Q: An arginine on a target loop sits among acidic side chains from the binder's fourth helix. What are these proteins?

A: The target is uroporphyrinogen-III synthase from Actinomycetes, facing an 87-residue minibinder. Every structure here is predicted, and every verdict on binding is computed from those structures rather than measured.

Target: MAEPTRFTDDPAPHVAPAEGPLAGRTVAVTADRRREDLVGLLRRRGARVVEAPTMSTQPLEDDEELRAAVDACVAAPPDYVAVTTGVGFRGWLAAAEAWGRGGELSAALARAAVVCRGPKATGAVRGCGLREVYSAPTESNDDLLGWLLAQDLAGRRVAVQEHGAPMPEFTAALRAAGAEVLPVPVYRWGPPADPGPARGLVAAVAAGEVDAVAFTSQPAVEGLFAQARELGRYEELVAALRDGRVLAAAIGVVCARPLDAAGVPSVYPERGRLSALVRTLEEELPARRS

Starting binder: MAFIVFIAKIIKKGYKEEFKSLLDKFEKLYKKLKKDPKKRKAAKALGDMVDDFKDKLEKGTITNLQQIEDFIDLFEDVIDELEDLEE

Folding the sequences together gives this model.
């Protein structure tokens, strides 16, 4: 069958910026990943979009820690494997394959109780021919940890495939329960490749020059705060968000945690999807007539 | 690593059925909505977002597994928007 050049019959024009339920509104996006998708959904509703990525996802500069983790898992297979992200799990196995240890790692993991933080981790695990015994319904590290702590961990080996940052409280809790914990770092969250737009967003939020800031990850929130602190403008930024001059919109409850900690009210959809986030913004920011 | 080899591995390892299901659902919704003059323009705009991502895939600018999962997520978002538009 010949593959079509497009999924649709006809090209469709974009919605004009001055029309739609977000017409007259300016929304800042802070995502690195899937930024173009969110911009497209917002512009379809008539919003003006300010693109200000506040973080990036970076590979580890040194593979030695990951290689040691692969070797350790092969030599002494874990009893439990905590998988926090799909990208991290797939990267872990891809690295092992590149080093000629892929089959050995897969065999070690197949003997373990594999526990996933959420559906993307579960999909990655199943895509590699493995099966999880638990997937956290809230997609949170707290639920994942709670399930693990309910097990008898004394003398057990737990491999923890980390998200983009070390998880010291998570690993300390497991160790306090008697587990031998092997952290598996595959990637790191870092500052944005170009901090200029994020610094401009700090100023724009402090001046009330955007109607909302959309956050699609916890590190994106923390990245904006970090930029504000470097500029000596953190209190101005947080004040504008706290008093409602600028709406903080988050993809979900985990993303909202650093906003909550800063006393910043936020809105977020029930389902952590970009389409739902944009509808939440539409509900909170009625279109302006001008 | 060659993008085509990467895609084949992902499709073979469990994404194929999910992707086929999403494509079938998208095509049904789009076909229905393009028949309604009031909804046709909006439906086409949503389809264009998917076509733009498909172009990136075909041109080899998508080079890792996370980008494939991002495409599946976009497809789900577009379907969600089309379902809301259908009402």
């Amino acid at each position: 069958m010949a593959e079509p050049t497009r999924f649709t019959d006809d090209p469709a024009p974009h919605v004009a910026p001055a029309e739609g339920p977000l017409a007259g509104r300016t929304v800042a996006v802070t995502a690195d990943r899937r930024r173009e998708d969110l911009v497209g959904l917002l512009r379809r509703r008539g919003a003006r979009v300010v693109e200000a990525p506040t973080m990036s996802t970076q590979p580890l500069e040194d593979d030695e820690e990951l290689r040691a983790a692969v070797d350790a898992c092969v030599a002494a297979p874990p009893d439990y494997v905590a998988v926090t992200t799909g990208v991290g799990f797939r990267g872990w196995l891809a690295a092992a394959e590149a080093w000629g240890r892929g089959g050995e790692l897969s065999a070690a993991l197949a003997r373990a109780a594999v526990v996933c933080r959420g559906p993307k981790a579960t999909g990655a695990v199943r895509g590699c021919g493995l099966r999880e015994v638990y997937s956290a319904p809230t997609e949170s590290n707290d639920d994942l940890l709670g399930w693990l702590l309910a097990q008898d961990l004394a003398g057990r080996r737990v491999a923890v495939q980390e998200h983009g940052a070390p998880m010291p409280e998570f690993t300390a809790a497991l160790r306090a329960a008697g587990a031998e914990v092997l952290p598996v770092p595959v990637y790191r969250w870092g500052p944005p490749a170009d901090p200029g737009p994020a610094r401009g967003l700090v100023a724009a939020v402090a001046a009330g020059e955007v109607d909302a800031v959309a956050f699609t990850s916890q590190p994106a929130v923390e990245g904006l705060f970090a930029q504000a602190r470097e500029l000596g403008r953190y209190e101005e930024l947080v004040a504008a968000l706290r008093d409602g001059r600028v709406l903080a919109a988050a993809i979900g409850v985990v993303c909202a945690r650093p906003l909550d900690a800063a006393g910043v009210p936020s809105v977020y959809p029930e389902r952590g999807r970009l389409s739902a986030l944009v509808r939440t913004l539409e509900e909170e920011l009625p279109a302006r007539r001008s | 690593m060659a993008f085509i080899v990467f895609i084949a591995k992902i499709i073979k390892k469990g994404y194929k059925e999910e992707f086929k299901s999403l494509l079938d659902k998208f095509e049904k919704l789009y076909k229905k909505l393009k028949k309604d003059p009031k909804k046709r323009k909006a439906a086409k705009a949503l389809g264009d977002m998917v076509d733009d991502f498909k172009d990136k895939l075909e041109k080899g600018t998508i080079t890792n597994l996370q980008q494939i999962e991002d495409f599946i997520d976009l497809f789900e978002d577009v379907i969600d928007e089309l379902e809301d538009l259908e009402e």

The arginine is the target's Arg273.

Q: Binder Tyr15 hydrogen-bonds to and packs against target Arg90, while Gln66 rests on target Arg33 and Val87. Should a variant with Y15F and Q66M bind worse than the start?

A: No, it should bind far better, and it becomes the incumbent. Phe15 still lies against Arg90, and Met66 additionally reaches target Thr57 and Tyr187. A flexible, nonpolar side chain plausibly suits that patch, though neither substitution is tested alone.

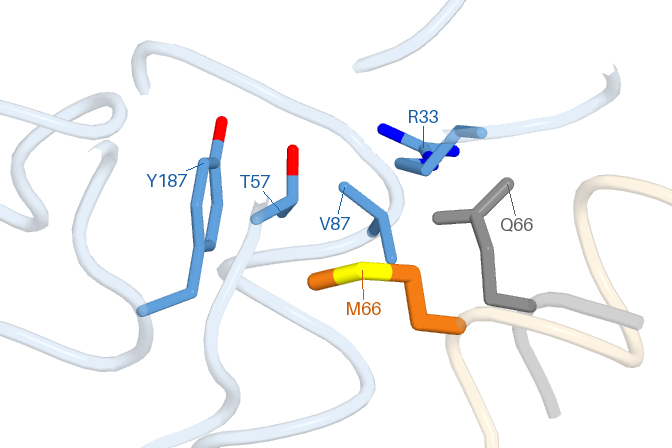
Q66M beside target Arg33, Thr57, Val87 and Tyr187, with the old side chain gray, the new one orange and target residues blue. These views use one predicted model apiece and draw its polar contacts as dashes; a bond that most other predictions lack is treated as absent in the text.

Q: Binder Glu18 forms a salt bridge with target Arg90, Leu65 contacts Arg90 and Ala94, and Asp84 grazes Arg279. How would E18Q, L65P and D84K change the interaction?

A: They are predicted to strengthen it, and all are carried forward. Gln18 only brushes Arg90, Pro65 sits on Ala94, and Lys84 lies against Arg279. With a salt bridge lost, the contacts don't readily explain the gain.

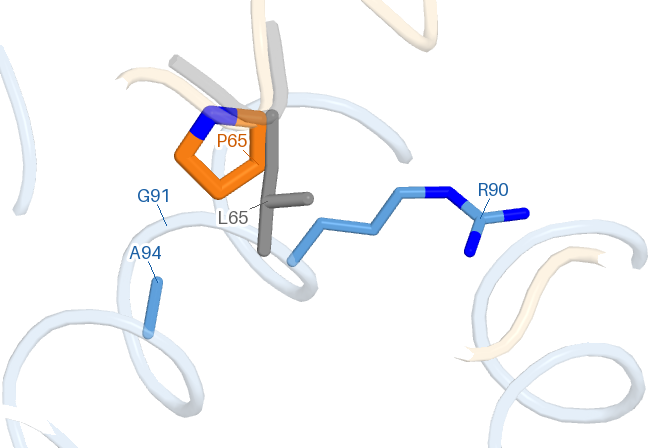
L65P near target Arg90, Gly91 and Ala94.

Q: Binder Phe15 rests on target Arg90. Asp77 pairs with target Arg34 and Arg273 and hydrogen-bonds to the Leu274 and Ser275 backbone and the Ser275 side chain. In the model, do F15W and D77F tighten or loosen the complex?

A: They loosen the modelled complex greatly, leaving no reliable placement. Phenylalanine cannot replace the carboxylate's polar bonds, a likely cause, though Trp15 may contribute.

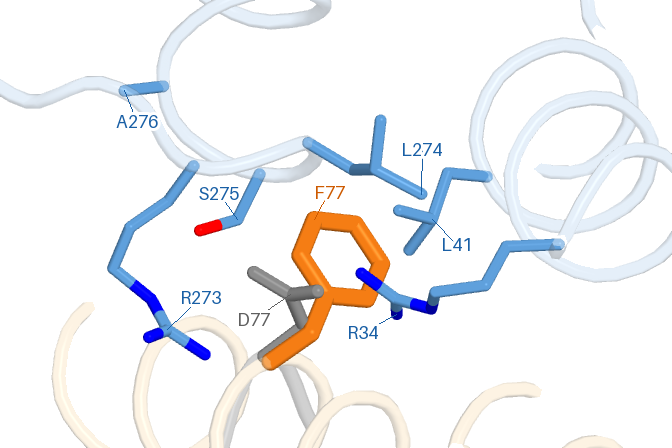
D77F overlaid on the incumbent's pose, with target Arg34, Arg273, Leu274 and Ser275.

Q: Binder Lys54, on helix 3, just grazes target Thr5. In which direction does K54N push binding?

A: Predicted binding stays about level, and the incumbent stands. Asn54 makes no lasting contact, so the lysine's touch probably matters little.

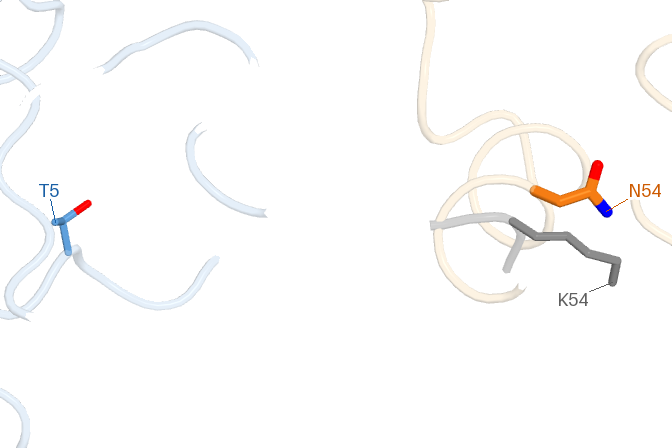
K54N near target Thr5.

Q: On binder helix 2, Phe26 brushes target Phe7 and Tyr30 leans on Thr8. Would F26W with Y30H count as affinity-maturing?

A: No, the pair erodes predicted affinity and is dropped. Trp26 packs against Phe7 and His30 still meets Thr8, so the contacts leave the loss unexplained.

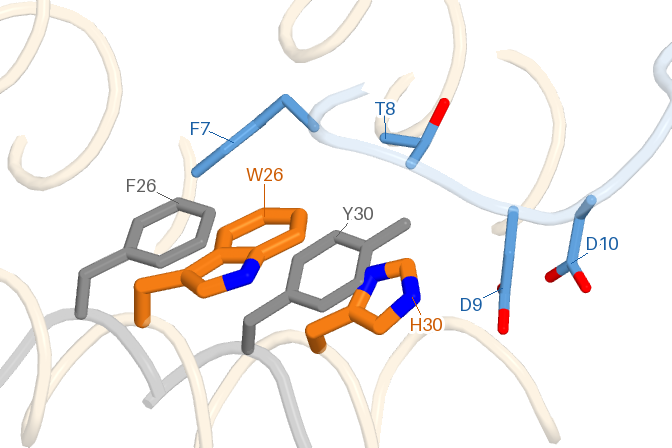
F26W and Y30H beside target Phe7, Thr8, Asp9 and Asp10.

Q: Binder Val5 has no steady target contact, and Leu46 lies against target Arg44. Suppose V5S and L46R were introduced. What would happen to binding?

A: It would be expected to weaken sharply. Ser5 stays off the target, while Arg46 comes close to target Arg45. The binder shifts, and its Met49 loses contact with target Asp37 and Gly40. Charge repulsion is a plausible cause, though L46R is not isolated.

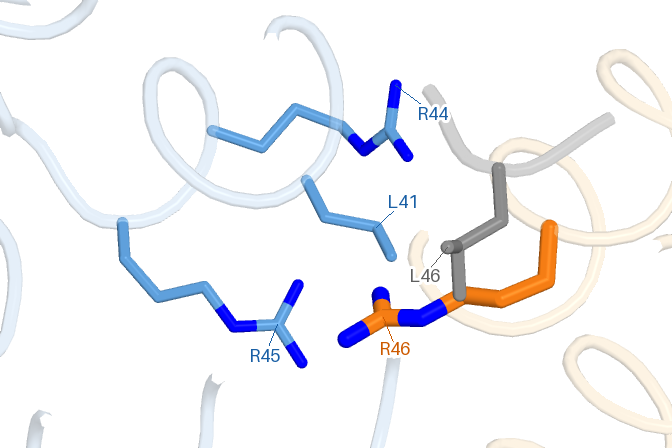
L46R with target Leu41, Arg44 and Arg45.

Q: Binder Gln18 skims target Arg90, Glu69 packs and forms a salt bridge with it, and Leu74 touches target Asp37. Should Q18T, E69T and L74K together bind worse than the incumbent?

A: Yes, far worse by prediction, with no dependable pose. Removing an acid and adding a base may both be costly on this arginine-rich surface, but their shares cannot be separated.

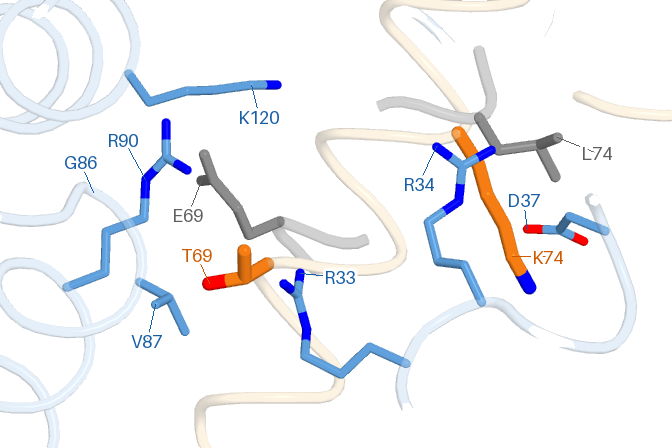
E69T and L74K among target Arg33, Arg34, Asp37, Val87, Arg90 and Lys120.

Q: Binder Met49, on helix 3, lies across target Asp37, Gly40 and Leu41. How would M49W change the interaction?

A: It is predicted to weaken it severely, and the binder finds no convincing position. Methionine can bend to fit the helix surface around Gly40, whereas a rigid indole is probably too bulky.

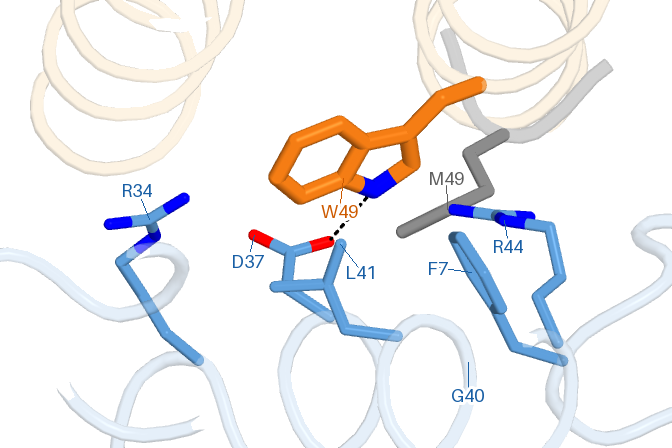
M49W with target Asp37, Gly40, Leu41 and Arg44.

Q: Binder Ala2 grazes target Glu3, and Glu81 contacts Leu41 and Ser275 while pairing with Arg44 and Arg45. Do A2K and E81Y tighten or loosen the modelled complex?

A: They loosen it so much that no trustworthy arrangement emerges. Tyrosine cannot balance those arginines' charge, which makes E81Y the likelier culprit, though A2K is not excluded.

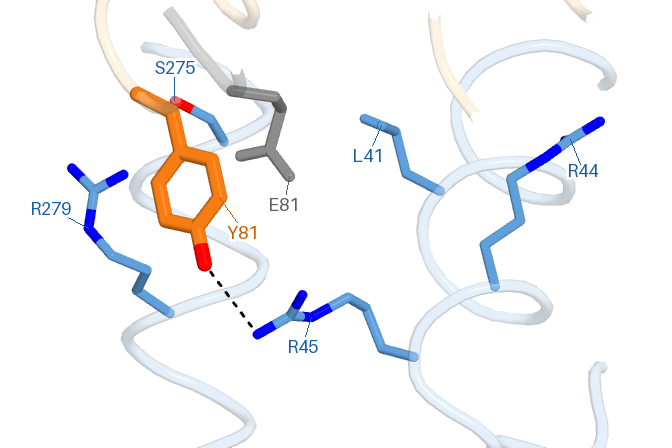
E81Y with target Leu41, Arg44, Arg45, Ser275 and Arg279.

Q: Neither binder Val5 nor Lys34 holds a steady target contact in the incumbent. Which way do V5D and K34Q push binding?

A: Computed binding hardly moves, so neither is kept. Both new residues stay clear of the target. That position 5 tolerates aspartate here also points toward L46R as the earlier problem.

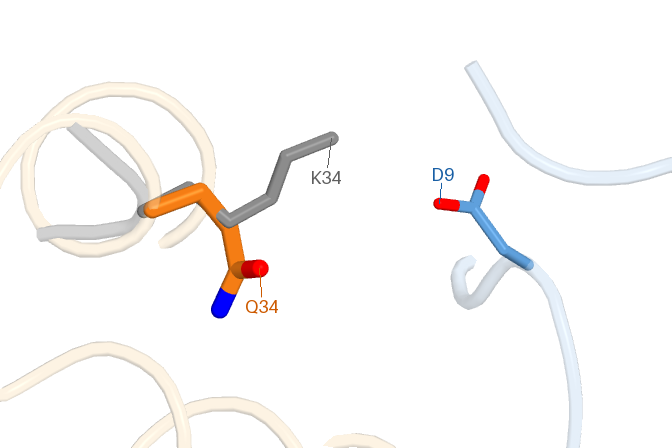
K34Q near target Asp9.

Q: Binder Phe3 rests on target Phe7. Asp51 pairs with target Arg6 and hydrogen-bonds to the Phe7 and Thr8 backbone, and Asp77 binds Arg34 and Arg273 through Ser275. Would F3W, D51Q and D77A mature affinity?

A: No, predicted affinity falls steeply, and no credible pose remains. Losing both carboxylates probably breaks their polar networks, though no single substitution can be blamed.

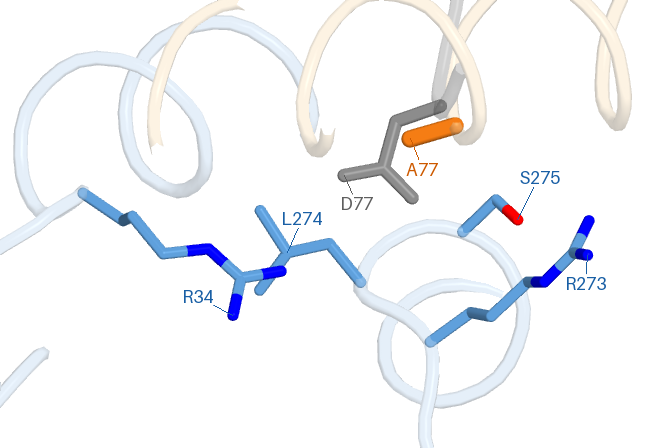
D77A with target Arg34, Arg273, Leu274 and Ser275.

Q: Binder Lys13, on helix 1, makes no consistent target contact. Suppose K13G were introduced?

A: Binding is predicted to improve, and this variant becomes the incumbent. Gly13 lightly touches target Arg90, and binder Glu69 gains a hydrogen bond to the target's Val87 backbone. Removing a long, positive side chain may let the binder settle more comfortably near Arg90.

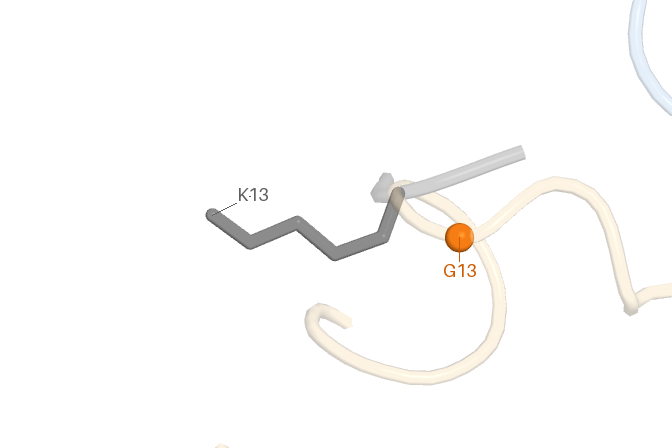
K13G, with no target residue close enough to be drawn.

Q: Binder Asp77 still has its salt bridges to target Arg34 and Arg273 and hydrogen bonds to Leu274 and Ser275. Should D77L alone bind worse than the incumbent?

A: Yes, it should bind far worse. Leu77 packs against target Asp37, Leu41 and Leu274, but the polar bonds vanish, and binder Asp73 and Glu76 lose their hold on Arg273. Large, small and medium nonpolar replacements all appear in poorly scoring variants, suggesting that the carboxylate itself matters.

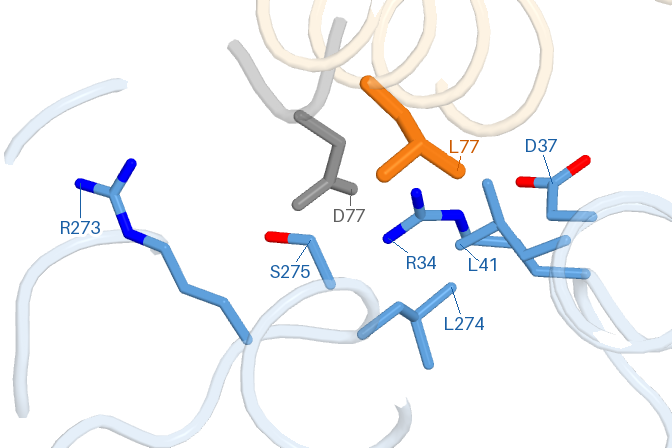
D77L among target Arg34, Asp37, Leu41, Arg273, Leu274 and Ser275.

Q: Binder Lys12, on helix 1, has no stable target contact. How would K12D change the interaction?

A: It is expected to weaken it, so the incumbent stays. Asp12 merely skims target Gly127 and Cys128, which does not explain the loss.

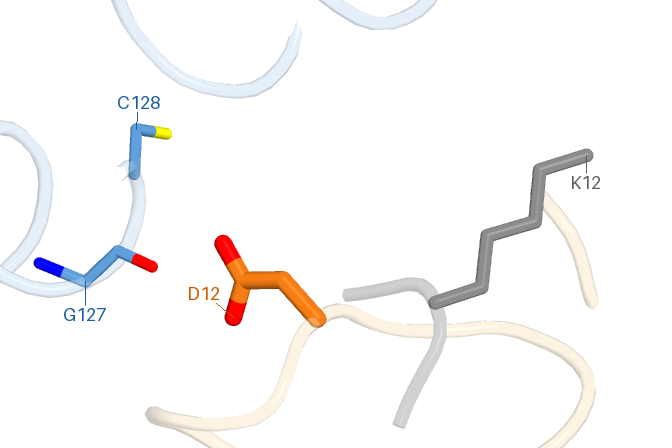
K12D near target Gly127 and Cys128.

Q: Which design comes out best overall?

A: The one carrying K13G, Y15F, E18Q, L65P, Q66M and D84K. It has a confidently modelled interface and is predicted to bind far better than the start.

Final binder: MAFIVFIAKIIKGGFKEQFKSLLDKFEKLYKKLKKDPKKRKAAKALGDMVDDFKDKLEKGTITNPMQIEDFIDLFEDVIDELEKLEE

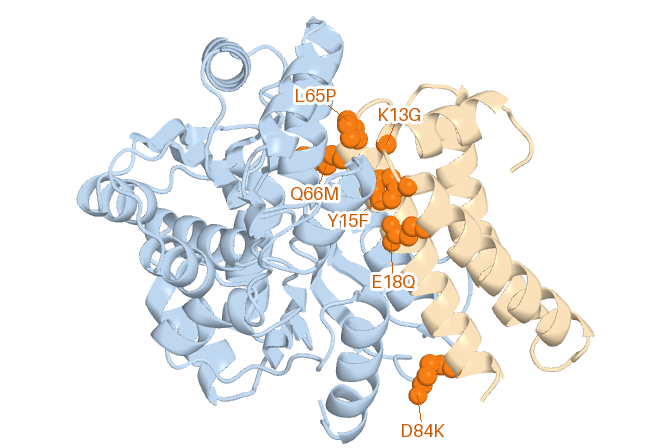
The final complex, with the target pale blue, the binder pale orange and the side chains that differ from the start as orange spheres.

Q: What does this target want from a binder?

A: The predictions favor an acidic face on binder helix 4. Asp77, facing target Arg34, Arg273 and Ser275, has the clearest support. Around it, Glu69 pairs with target Arg90, Asp70 with Arg33, Asp73 with Lys120, Glu76 with Arg273, and Glu81 with Arg45 and Arg279.

They also favor flexible, nonpolar packing, with binder Met49 over target Gly40 and Leu41, and Leu46 against Arg44. Met66 by target Val87 and Tyr187 and Phe15 on Arg90 are favored as a pair, and glycine beats lysine at binder position 13.

The models argue against a nonpolar residue at binder position 77, tryptophan at 49 and aspartate at 12. Less directly, they disfavor positive charge at 46 and removing the acids at 69 and 81.